User: The target is CowN, the N(2)-fixation sustaining protein of Denitrovibrio acetiphilus.

Target sequence: MCNCKKNIKVDESYVSFKDIDCFENACLVIDNLLRILKEPKNTNAYWEKFIEKIPEAYYTRDSKKDPSEALLYLVCSCTSNIMELFEEIDDEEAIDAMSKCEQECC

Starting nanobody, numbered sequentially along the chain: EVQLVESGGGVVQPGGSLRLSCAASGFPIRRHVMYWYRQAAGIERELIATIIVGDITSYVDSVKGRFTISRDNSENTMYLQMNSLRAEDTGLYYCARRDLDIDEILYWGQGTLVTVSS

All structures and effects discussed here are model predictions, untested by experiment.

What does His32Tyr/Ile56Tyr do to the binder?

Reply: Binder His32, in CDR1, grazes target Glu52, and Ile56, in CDR2, rests against target Leu34 and Lys38. Computed binding goes down sharply. The variant has no reliable pose, so contacts cannot show which tyrosine is responsible.

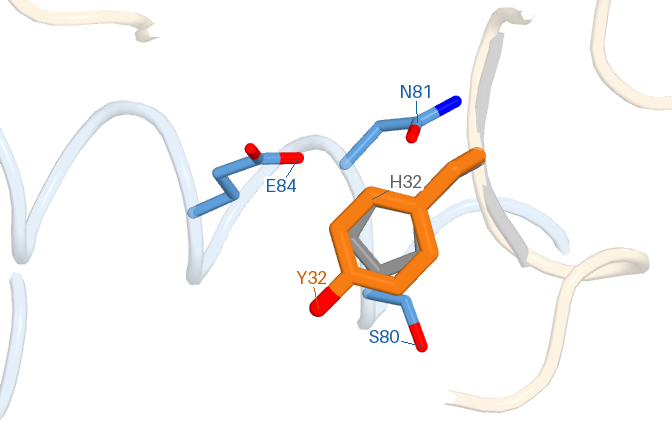
His32Tyr near target Ser80, Asn81 and Glu84, with the binders overlaid, the old side chain gray, the new one orange and target residues blue. Dashes in these pictures mark polar contacts in a single prediction; the text counts only contacts that most of the models share.

User: What about Ile56Leu/Ser58Asp?

Reply: Both original CDR2 residues touch target Lys38, with Ser58 hydrogen-bonding to its backbone. Computed binding stays about level, and the starting design remains the current lead. Leu56 keeps the isoleucine's contacts, while Asp58 loses the hydrogen bond. New links from binder Arg31 to target Glu52, Ile54 and Glu56 may compensate.

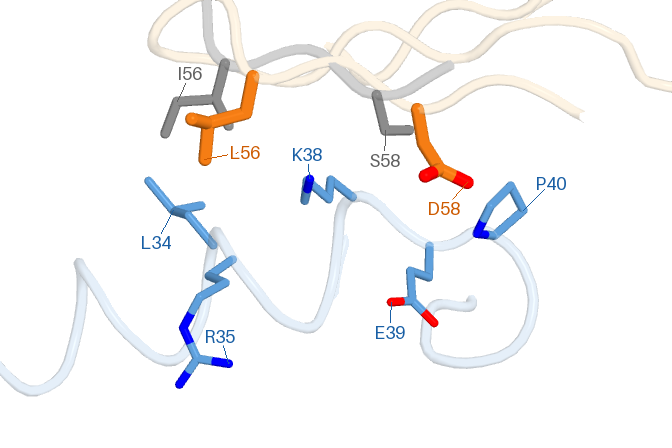
Ile56Leu/Ser58Asp beside target Leu34, Lys38, Glu39 and Pro40.

User: And Val33Ile/Ser58His/Asp103Tyr?

Reply: Binder Val33, in CDR1, touches target Glu48, while Ser58 and CDR3's Asp103 hydrogen-bond to the target backbone at Lys38 and Ala45, respectively. Computed binding goes far down, with no dependable pose. Three larger side chains may crowd the interface.

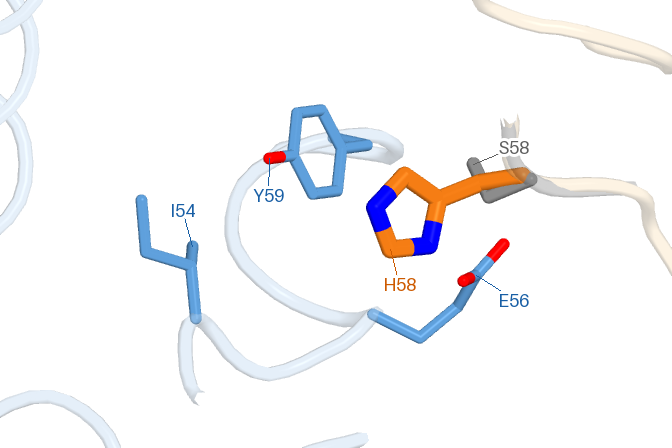
Ser58His near target Ile54, Glu56 and Tyr59, with the binders overlaid.

User: How does Thr50Val fare?

Reply: Binder Thr50, in CDR2, only brushes target Lys38 and Pro40. With valine, computed binding goes down. Val50 settles against Pro40, but binder Ser58 loses its hydrogen bond and Leu100 its contact with target Ala45. The threonine hydroxyl may help maintain the local geometry.

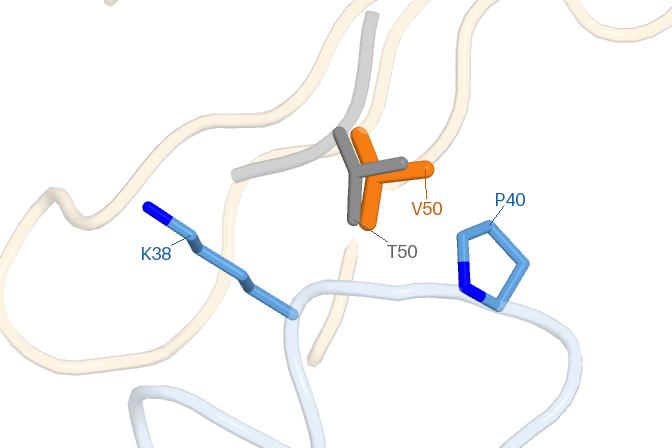
Thr50Val beside target Lys38 and Pro40.

User: What comes of Gly54Pro/Leu100Tyr/Asp103Tyr?

Reply: Gly54, in CDR2, skims target Tyr59. In CDR3, Leu100 lies against target Ala45, Glu48 and Lys49, and Asp103 holds Ala45. Computed binding goes down steeply, and the binder's placement becomes uncertain. Proline could strain the loop, or the tyrosines could be too bulky; their effects cannot be separated.

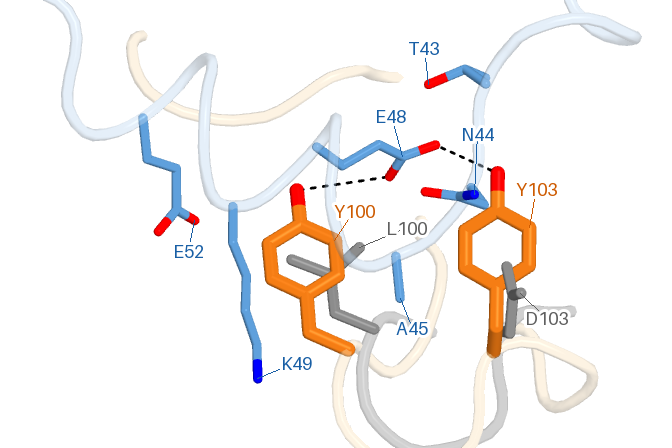
Leu100Tyr/Asp103Tyr with target Asn44, Ala45, Glu48 and Lys49.

User: What happens with Ile56Glu?

Reply: Binder Ile56 offers a nonpolar surface to target Leu34 and Lys38. Computed binding goes down slightly. The glutamate forms a salt bridge with Lys38 but leaves Leu34, suggesting that the charge pair does not quite repay the lost hydrophobic contact.

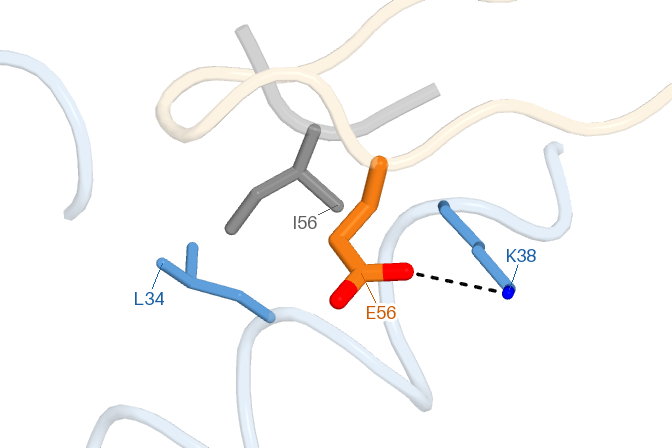
Ile56Glu beside target Leu34 and Lys38.

User: And Ile52Val/Asp103Tyr?

Reply: Ile52, in CDR2, leans on target Leu34 and Lys38, while binder Asp103 bonds to the backbone of target Ala45. This pair sends computed binding far down, leaving no trustworthy pose. Every variant containing Asp103Tyr shares that fate, which casts suspicion on it, although it never appears alone and shortening Ile52 could also hurt.

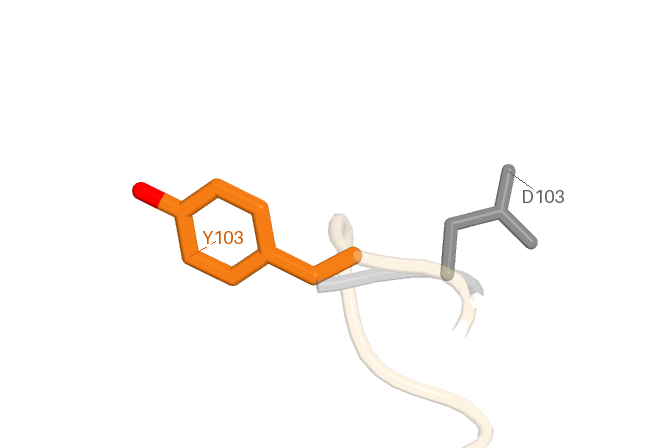
Asp103Tyr with the binders overlaid and no target residue near enough to draw.

User: What does Arg31Gln/Arg98Phe do?

Reply: Arg31, in CDR1, hydrogen-bonds to the backbone of target Glu52. Arg98, in CDR3, touches target Asn44 and Ala45 and forms a salt bridge with Glu48. Computed binding goes down heavily, and no convincing pose emerges. Removing two positive charges facing an acidic helix is a plausible cause.

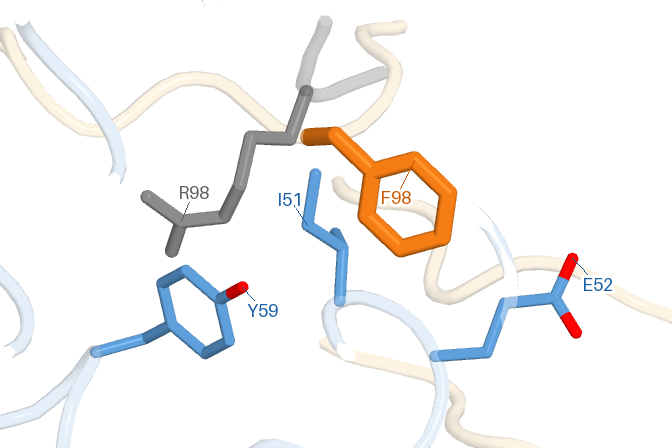
Arg98Phe near target Ile51, Glu52 and Tyr59, with the binders overlaid.

User: How about His32Lys/Val53Pro/Glu104Arg?

Reply: Binder His32 scarcely reaches target Glu52, CDR2's Val53 sits against target Ile51 and Tyr59, and CDR3's Glu104 has no lasting target contact. Computed binding goes up greatly, making this variant the current lead.

Lys32 now lies against Glu52 and forms a salt bridge with it, while Pro53 keeps the valine's partners. Binder Arg31 gains contacts with target Glu52, Ile54 and Glu56, though these also appear in a variant that brings no gain. Arg104 makes no consistent contact. Better charge matching probably contributes, but this variant alone cannot divide the credit.

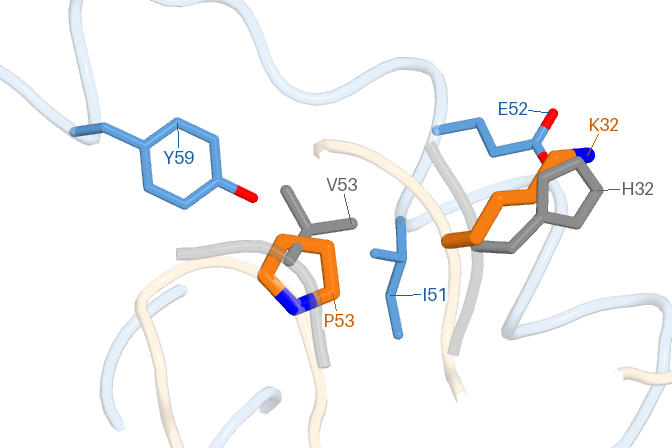
His32Lys/Val53Pro beside target Ile51, Glu52 and Tyr59.

User: What if Pro53Val restores the valine?

Reply: In the current lead, Pro53 touches target Ile51 and Tyr59. On reverting it, computed binding goes down, so proline stays. Valine keeps both partners and even adds target Leu34, but binder Arg31 loses its hydrogen bond and packing with target Glu52. Proline thus contributes in this setting, perhaps by holding CDR2 in a shape that also positions CDR1.

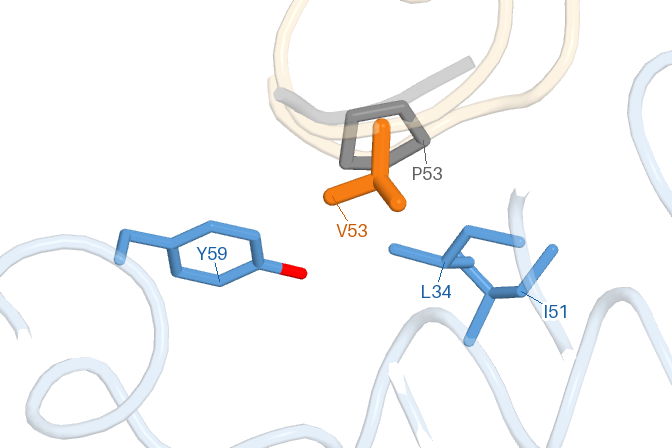
Pro53Val beside target Leu34, Ile51 and Tyr59.

User: And Ile52Lys?

Reply: Binder Ile52 covers target Leu34 and Lys38. Computed binding goes down drastically. Without a credible pose the reason is tentative, but lysine would put a charge into a nonpolar contact, next to the already positive Lys38.

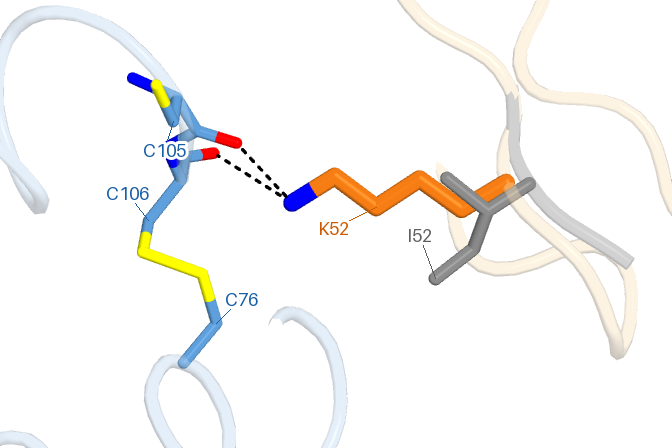
Ile52Lys near target Cys76, Cys105 and Cys106, with the binders overlaid.

User: What is the effect of Ser58Asp/Leu106Gly?

Reply: Binder Ser58 touches target Lys38 and bonds to its backbone, whereas Leu106, in CDR3, has no regular partner on the target. Computed binding goes up, and both changes join the current lead. Asp58 gives up the hydrogen bond but rests against target Lys38 and Glu39; Gly106 gains no partner. A negative charge near Lys38 may help. However, Ser58Asp brings no gain in its earlier pairing with Ile56Leu, so the glycine or the other retained changes may matter too.

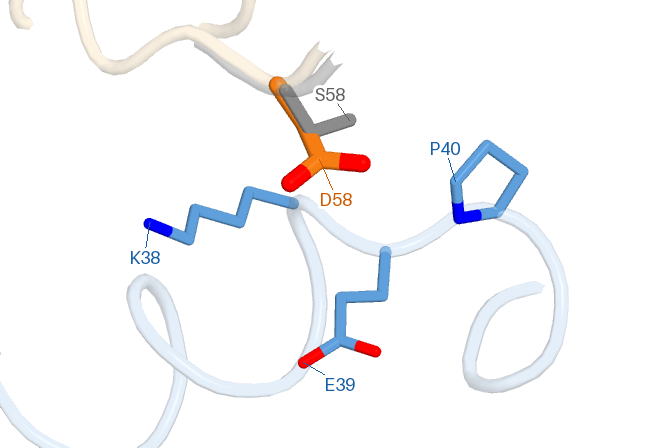
Ser58Asp beside target Lys38, Glu39 and Pro40.

User: How does Ile56Leu do by itself?

Reply: Binder Ile56 still meets target Leu34 and Lys38. With leucine, computed binding goes up slightly, and this becomes the current lead. Both contacts persist, and neighboring binder Thr57 gains a backbone hydrogen bond to Lys38. The different branching may let the chain settle closer.

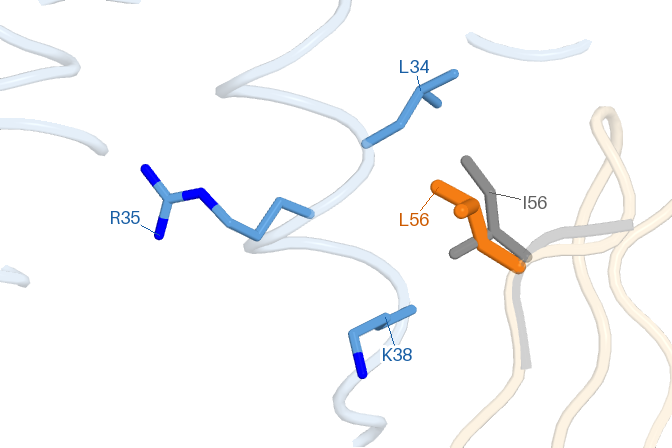
Ile56Leu beside target Leu34, Arg35 and Lys38.

User: What about Tyr35His/Gly54Leu/Leu56Trp?

Reply: Tyr35, in CDR1, touches target Pro40 and hydrogen-bonds to Glu48. Binder Gly54 grazes target Tyr59, and Leu56 contacts target Leu34 and Lys38. Computed binding goes down, so the current lead stands.

The larger CDR2 residues reach more of the target: Leu54 meets Leu34, Tyr58 and Tyr59, and Trp56 adds Arg35. But binder His35 loses both of the tyrosine's contacts, and Arg31 lets go of target Glu52 and Ile54. Those losses seem to outweigh the added packing.

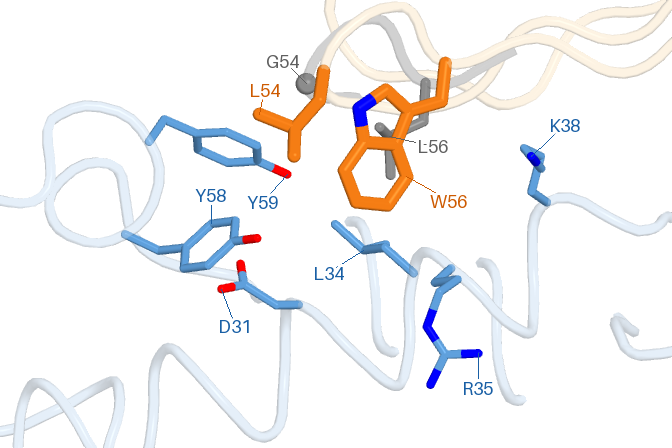
Gly54Leu/Leu56Trp beside target Leu34, Arg35, Lys38, Tyr58 and Tyr59.

User: Which design is best overall, and what does this target want?

Reply: The best carries His32Lys/Val53Pro/Ile56Leu/Ser58Asp/Glu104Arg/Leu106Gly. Its computed binding is far above the starting design's, and its interface is confidently predicted.

Final sequence: EVQLVESGGGVVQPGGSLRLSCAASGFPIRRKVMYWYRQAAGIERELIATIIPGDLTDYVDSVKGRFTISRDNSENTMYLQMNSLRAEDTGLYYCARRDLDIDRIGYWGQGTLVTVSS

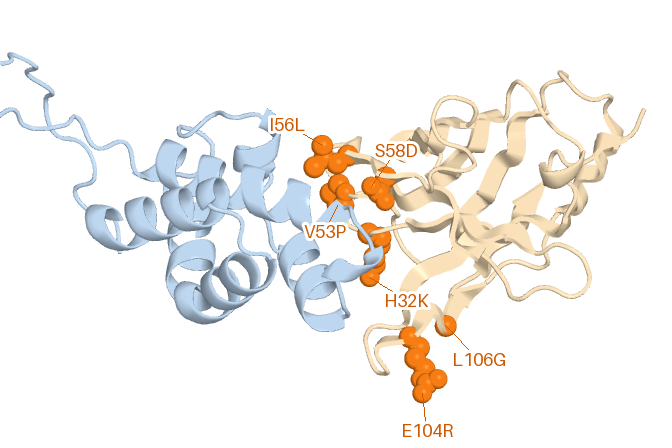
The whole final complex, with the target pale blue, the binder pale orange and the changed side chains as orange spheres.

The predictions favor positive binder residues facing the target's glutamates: Arg30 and Arg31 pair with Glu56, Lys32 with Glu52, and Arg98 with Glu48. Binder Tyr35 also hydrogen-bonds to Glu48 and joins framework Leu47 against target Pro40, while binder Val33, Leu100 and Asp103 line the helix around target Ala45 and Glu48.

In CDR2, they favor medium-sized nonpolar side chains at 52 and 56 against target Leu34 and Lys38, and proline over valine at 53 against target Ile51 and Tyr59. Aspartate fits at 58, forming a salt bridge with Lys38 in the final model.

They argue against lysine at binder position 52, valine at 50 and, mildly, glutamate at 56. Replacing the interface arginines or Tyr35, or adding bulky aromatics, especially at 103, also looks unfavorable, though that evidence comes only from combined changes.